Side-chain swaps in a minibinder against RuvA

The target is the Holliday junction branch migration complex subunit RuvA from Actinomycetota.

Target sequence: MIGRVIGEVIERIDGPHHSLVTVLVSGLGIEVHAPRVDLEQATEQARIDLFTDFVIREDAMTLYGFATSARRSLFRLLQTVTGVGPKVALTILATTETDDLMEAIVDGDLAYLERIPGIGKKVASRISLELREKMSLPKGGSKSSVRNDVVSALINLGYGEREASAAASELGAGVEIDVALKEALSRLNRTKR

Starting binder sequence: SSLIRFLQRLARRSPEFREAVRRVMERFLRNGGIDPRVWLAAYLLYRIAKRELREDARRRRRR

Computed backbone of the complex, before any changes:
Amino acid sequence: MIGRVIGEVIERIDGPHHSLVTVLVSGLGIEVHAPRVDLEQATEQARIDLFTDFVIREDAMTLYGFATSARRSLFRLLQTVTGVGPKVALTILATTETDDLMEAIVDGDLAYLERIPGIGKKVASRISLELREKMSLPKGGSKSSVRNDVVSALINLGYGEREASAAASELGAGVEIDVALKEALSRLNRTKR
Amino acid sequence: SSLIRFLQRLARRSPEFREAVRRVMERFLRNGGIDPRVWLAAYLLYRIAKRELREDARRRRRR
């Protein structure tokens, strides 16, 4: 697997949302597809350093490149959604800011997602539903409830399971998850006195 | 990046959230901010901070 490509850009072909660059690495011209924003900081001397994801398909092997490992990882995460392939995932990263995308996913803002080129109502709904599910622990003991989601969030932050469960106990019914997390964190903070 | 700056602001303004923000930032450094399990906690802290900012604005209208 090719995870990083560093070298001289010897060819660049720009498209509407992303570009194809050829990077010279030890005598090899390696083709990488990247959003234009990931190429802006690449080089004063035609040198580029891209975090890559190597996608193998039945009829092609393609490298996708990003300026940061976080953007590459978001590219991988988006492709876990049914109906989202590398091309759609690349377009998402080329046309959105990560924070805005994540806010839209958590809030279920389908209109935001539908504005992305190549994303219709069906795919937008899948992005929101499937990524919201992945934001919970895969091995969480119970189906999604506010209490269980708060406990999972606290465990993911490194609180002990016992202290997380205790802090999330006695949460009011119907309380929104962010309010529930605030209350649990306040209880954890009080016990340190 | 914007999320990170917002979380840092929450920690400076609200001491009760400092430890949670520190833990989010530590996990971002460890994993490059890519673990979806950490993203839920980070986003919930962001929503808390937005709610507090709105409440502060309301209090300032009482002149």
């Amino acid at each position: 697997m090719i995870g990083r490509v560093i070298g001289e850009v010897i060819e660049r072909i720009d498209g509407p949302h992303h570009s194809l660059v050829t990077v010279l690495v030890s005598g090899l011209g390696i083709e990488v597809h990247a959003p234009r924003v990931d190429l802006e900081q690449a080089t004063e001397q035609a040198r580029i350093d891209l975090f890559t994801d190597f996608v193998i398909r039945e009829d092609a092997m393609t490298l996708y490149g990003f300026a940061t490992s976080a953007r590459r990882s978001l590219f991988r995460l988006l492709q876990t959604v049914t109906g989202v392939g590398p091309k759609v995932a690349l377009t998402i990263l080329a046309t959105t800011e990560t924070d805005d995308l994540m806010e839209a996913i958590v809030d279920g803002d389908l209109a935001y997602l539908e504005r992305i080129p190549g994303i219709g109502k069906k795919v937008a709904s899948r992005i929101s539903l499937e990524l919201r599910e992945k934001m919970s622990l895969p091995k969480g003991g119970s189906k999604s409830s506010v209490r269980n989601d708060v406990v999972s969030a606290l465990i993911n932050l490194g609180y002990g399971e016992r202290e997380a469960s205790a802090a999330a106990s006695e949460l009011g019914a119907g309380v929104e998850i962010d309010v529930a997390l605030k209350e649990a964190l306040s209880r954890l903070n009080r016990t340190k006195r | 990046s914007s999320l990170i700056r917002f979380l840092q602001r929450l920690a400076r303004r609200s001491p009760e959230f400092r430890e949670a923000v520190r833990r989010v930032m530590e996990r971002f450094l460890r994993n490059g901010g890519i673990d979806p399990r950490v993203w839920l906690a980070a986003y919930l802290l962001y929503r808390i901070a937005k709610r507090e900012l709105r409440e502060d604005a309301r209090r300032r209208r009482r002149r």

All structures and binding outcomes here are computed predictions, and none comes from an assay.

What does the swap F6Q do to the starting binder?

Prediction: The modelled interaction gets stronger. The starting binder has no reliable placement on RuvA, and Q6, in its first helix, makes no lasting target contact, so contacts do not explain the gain. This variant becomes the parent sequence, on which further swaps are made.

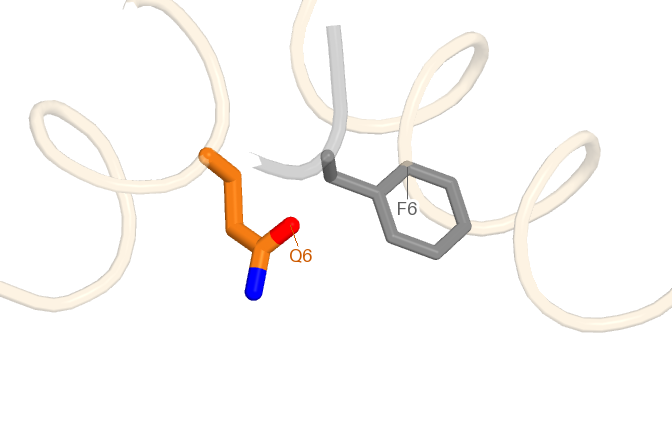
F6Q, with the old side chain gray and the new one orange; target residues, blue in close-ups, are too distant to appear here. Dashes in these pictures mark polar contacts in a single prediction; the discussion ignores those that don't recur across predictions.

How does P36F, in the binder's third helix, affect binding?

Prediction: It is expected to hurt. P36 rests against target L77, K134 and M135, whereas with phenylalanine the binder has no dependable position. The larger ring may not fit there. The parent sequence keeps P36.

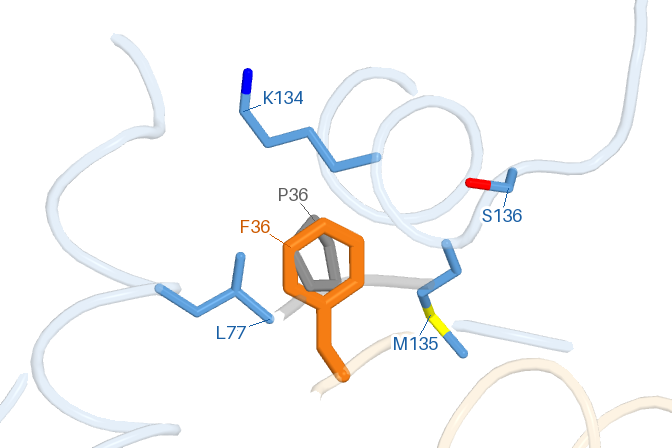
P36F beside target L77, K134, M135 and S136.

What follows from R47G, further along that helix?

Prediction: The modelled interaction gets weaker. R47 forms salt bridges with target E176 and D178, and the glycine variant cannot be placed with confidence. Losing the positive charge is a likely cause, though glycine may also loosen the helix. R47 stays.

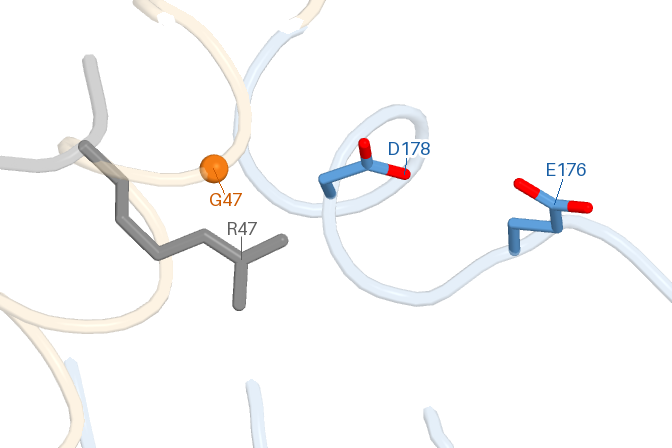
R47G with target E176 and D178.

What happens with E19D/V38Q/L40Y?

Prediction: The modelled interaction gets much stronger. In helix 2, E19 only grazes target Y159, while D19 hydrogen-bonds to it and forms a salt bridge with target K192. In helix 3, Q38 turns valine's faint contact with target N156 into a hydrogen bond to that residue's backbone. Y40 trades leucine's contact with target M135 for V106, L137, P138 and I177, a nonpolar patch that plausibly suits a broad ring. The binder also shifts, and no swap can be credited alone. All three enter the parent sequence.

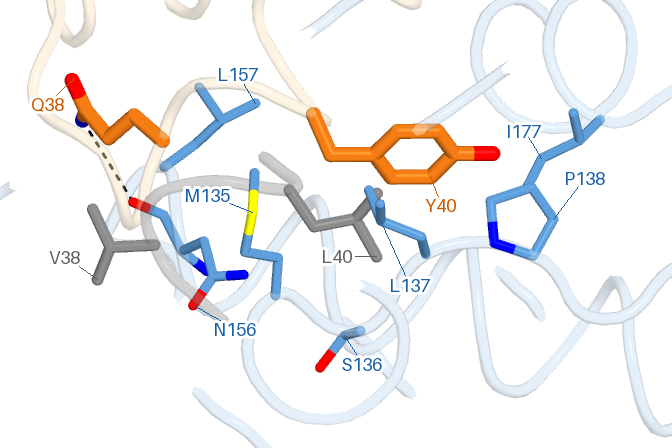
L40Y and V38Q among target M135, L137, P138, N156 and I177.

Does R27V, in helix 2, change anything?

Prediction: The modelled interaction stays about the same. Neither arginine nor valine holds a contact with RuvA here, which probably explains the tolerance, despite a few contact changes elsewhere. The swap is not kept.

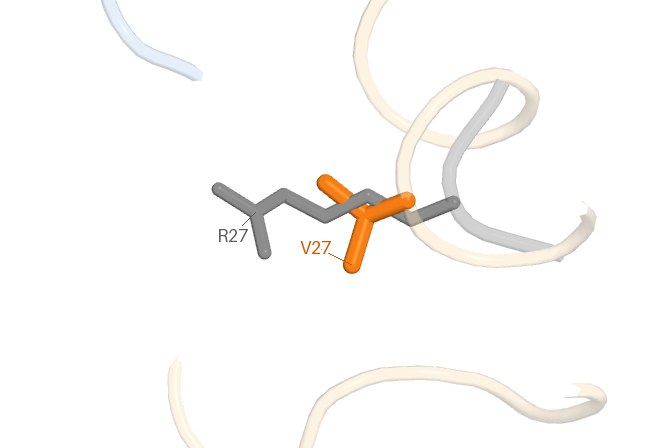
R27V, with no target residue near enough to draw.

How does I34V/R47S/E52R fare?

Prediction: These swaps are expected to hurt greatly. S47 loses arginine's salt bridges to target E176 and D178. E52 pairs with target K182, but R52 sets a positive charge beside that lysine. Binder loop position 34 makes only light contact either way, so disrupted charge pairing is the likelier cause. The parent sequence stands.

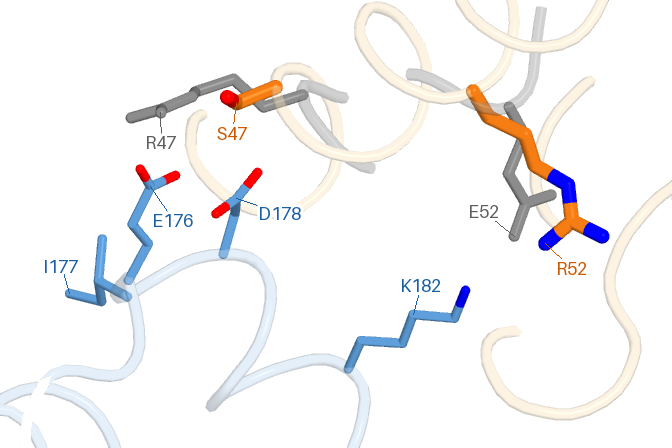
R47S and E52R with target E176, I177, D178 and K182.

What is the effect of R5E/P36A/R37K?

Prediction: The combination is expected to help. The binder repositions, and A36 lies against target K134 and M135, whereas the parent's proline meets S73 and L74. R37 has a backbone hydrogen bond to target N156, while K37 leans on target M135. Binder position 5 stays out of steady contact. The new seating may account for the gain, but no swap is isolated. All three are carried forward.

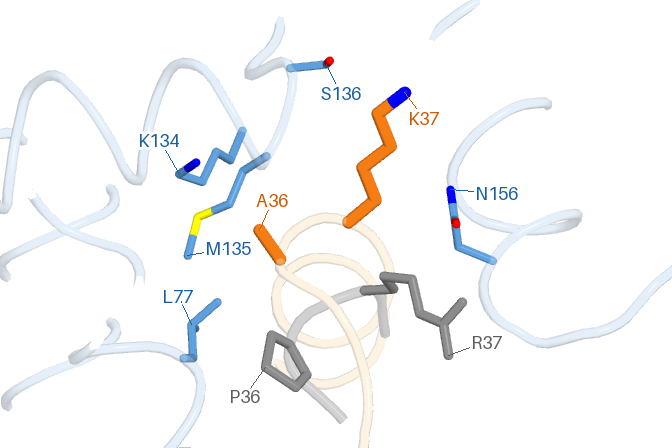
P36A and R37K near target K134, M135 and N156, with the old binder overlaid on the new pose.

What does I4V/E16G/L44D do?

Prediction: A much weaker modelled interaction results, with no reliable placement. In the parent sequence, I4 touches target A70, E16 hydrogen-bonds to target S186, and L44 nestles against target I177 and L181. Aspartate is probably costly against those nonpolar side chains, though the other swaps may contribute. None is kept.

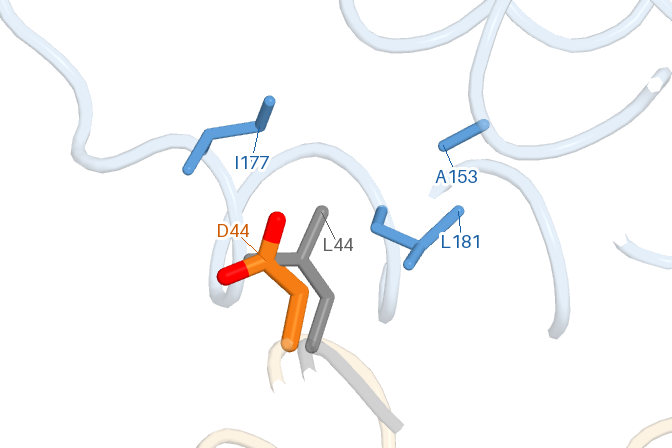
L44D, overlaid on the parent's pose, with target A153, I177 and L181.

How does the binder respond to R23V/F28Q/G33Q?

Prediction: The modelled interaction gets far weaker, and the binder's position becomes uncertain. R23 lies along target L157 to Y159 and hydrogen-bonds to the G158 backbone. F28 covers target S69, A70 and S73, while G33 only skims target S73 and R76. Valine lacks arginine's reach and glutamine lacks the aromatic face, either of which could matter. The variant is dropped.

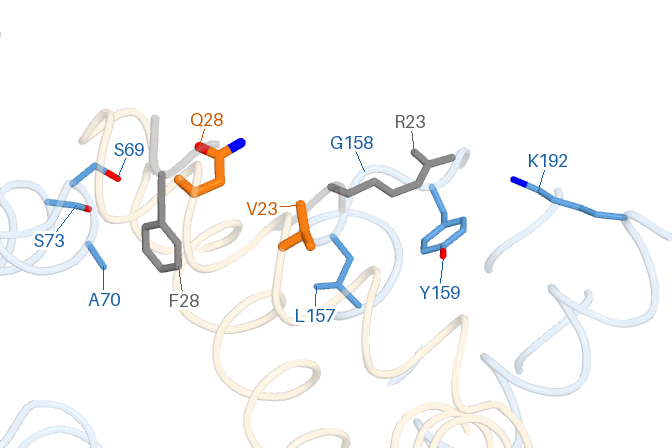
F28Q and R23V, overlaid on the parent's pose, near target S69, A70, S73 and L157 to Y159.

What comes of D19M/R30D/I34H?

Prediction: This set is expected to hurt badly. M19 loses aspartate's hydrogen bond to target Y159, and binder A20 loses its hold on that tyrosine too. In the loop, D30 gives up arginine's faint contacts with target R72 and R76, while H34 gains packing against target R76 and L77. The losses around Y159 may outweigh that gain. The parent sequence is unchanged.

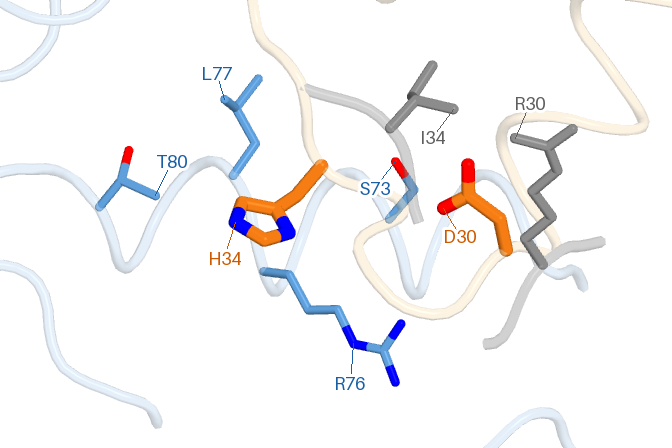
I34H and R30D with target S73, R76, L77 and T80.

How does F17Y/D19W/A41Y compare with the parent sequence?

Prediction: Its modelled interaction is much weaker. Y17 keeps phenylalanine's contacts with target K182 and L185. W19 lies against target G158 and Y159 without aspartate's hydrogen bond, and Y41 gains target S152 but loses L157. Binder E16 and A20 also lose hydrogen bonds, suggesting that the added bulk displaces helix 2. These swaps are left behind.

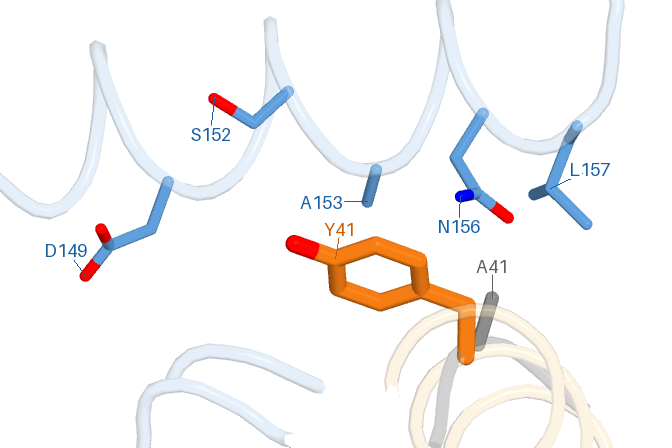
A41Y among target D149, S152, A153, N156 and L157.

What is expected of L29D/L45A/I48E?

Prediction: The modelled interaction weakens sharply, leaving no trustworthy placement. In the parent sequence, L29 contacts target F51, L45 brushes target L157 and L185, and I48 sits against target D178, L181 and K182. All three swaps remove nonpolar surface, and E48 may also be repelled by target D178. The parent sequence is retained.

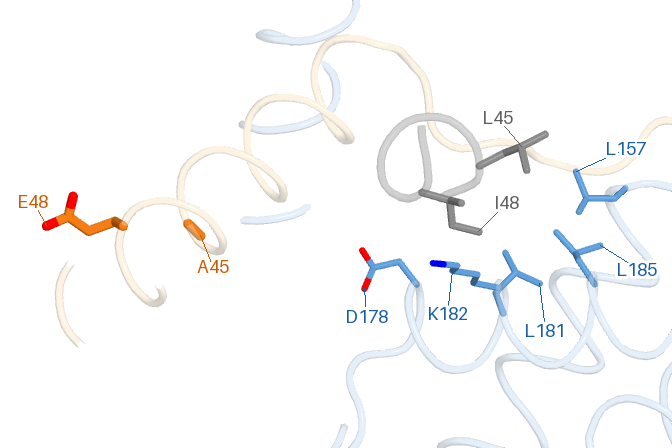
I48E and L45A, overlaid on the parent's pose, with target L157, D178, L181, K182 and L185.

Where does R27Q/A36K/E52M lead?

Prediction: It is expected to hurt severely, and the binder no longer docks convincingly. R27 makes only glancing contacts, but M52 cannot keep glutamate's salt bridge to target K182. K36 puts a long, positive side chain where alanine meets target K134 and M135. Together with P36F, this suggests that position 36 suits a small residue. Nothing is carried forward.

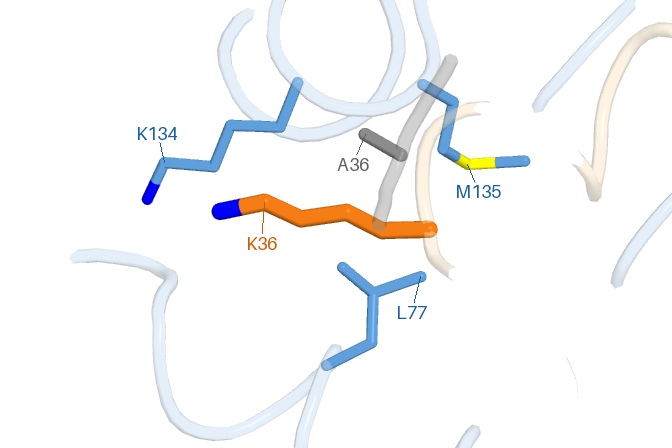
A36K beside target L77, K134 and M135.

What changes with R27L/L29R/D35N?

Prediction: The modelled interaction gets stronger. Binder positions 27 and 35 touch the target only lightly before and after, and R29 loses leucine's contact with target F51, so the swapped residues offer little explanation. The benefit may be indirect, since K37 gains a hydrogen bond to target S136 and E52 adds packing against target K182. This variant becomes the parent sequence.

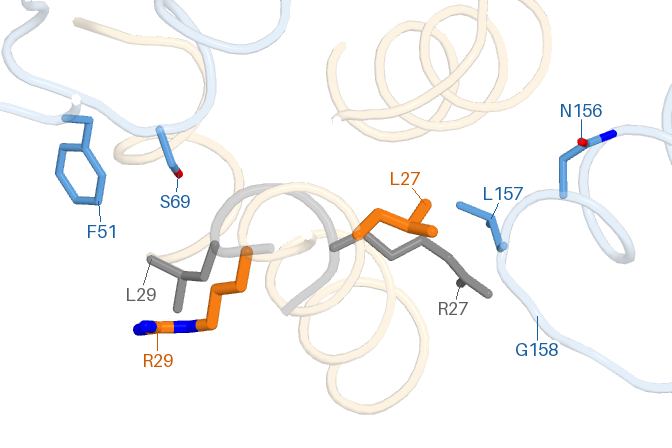
R27L and L29R with target F51, S69, N156, L157 and G158.

How does S1M/L27V/W39M turn out?

Prediction: These swaps are expected to hurt. W39 spreads across target A70, S73, L74, L77, T98 and M102 and hydrogen-bonds to S73. The slimmer M39 loses that bond, along with target A70 and T98. Binder positions 1 and 27 make little or no contact either way, so the missing tryptophan is the probable cause. The parent sequence stays.

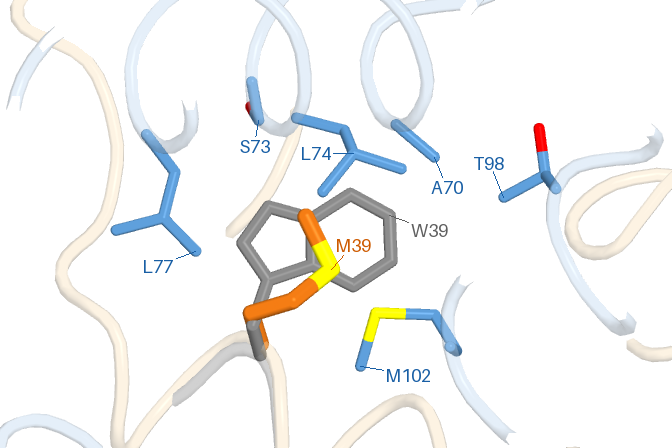
W39M among target A70, S73, L74, L77, T98 and M102.

The best design overall carries R5E/F6Q/E19D/R27L/L29R/D35N/P36A/R37K/V38Q/L40Y. Its interface is confidently predicted, and its modelled interaction is far stronger than the starting binder's.

Final binder sequence: SSLIEQLQRLARRSPEFRDAVRRVMELFRRNGGINAKQWYAAYLLYRIAKRELREDARRRRRR

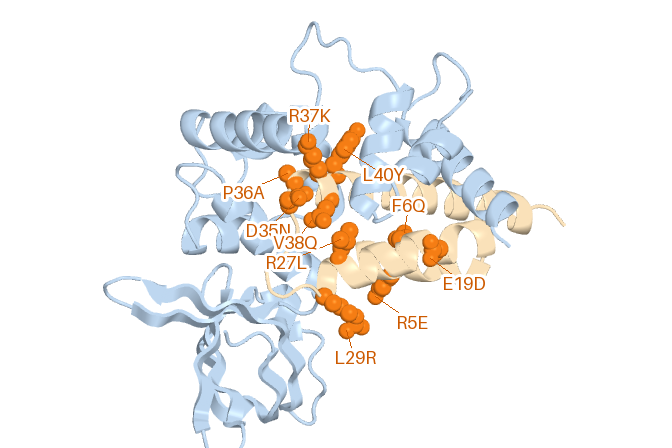
The whole final complex, with RuvA pale blue, the binder pale orange and side chains that differ from the start as orange spheres.

Against RuvA, the predictions favor a third helix with large aromatic and nonpolar side chains: W39 against target L74, L77 and M102, Y40 and Y43 around target V106, and L44 and I48 by target L181. They also favor matched charges, with R47 and R51 facing target E176 and D178, and E52 facing target K182. From helix 2, E16, D19 and R23 supply hydrogen bonds to target S186, Y159 and G158, respectively, while F17 and F28 add aromatic packing. Small residues appear to suit binder positions 36 and 41.

The predictions disfavor bulk at binder position 36 and loss of the arginine at 47. Less certainly, because the swaps come in groups, they argue against acids at 44 or 48, large nonpolar residues at 19, and giving up W39 or E52.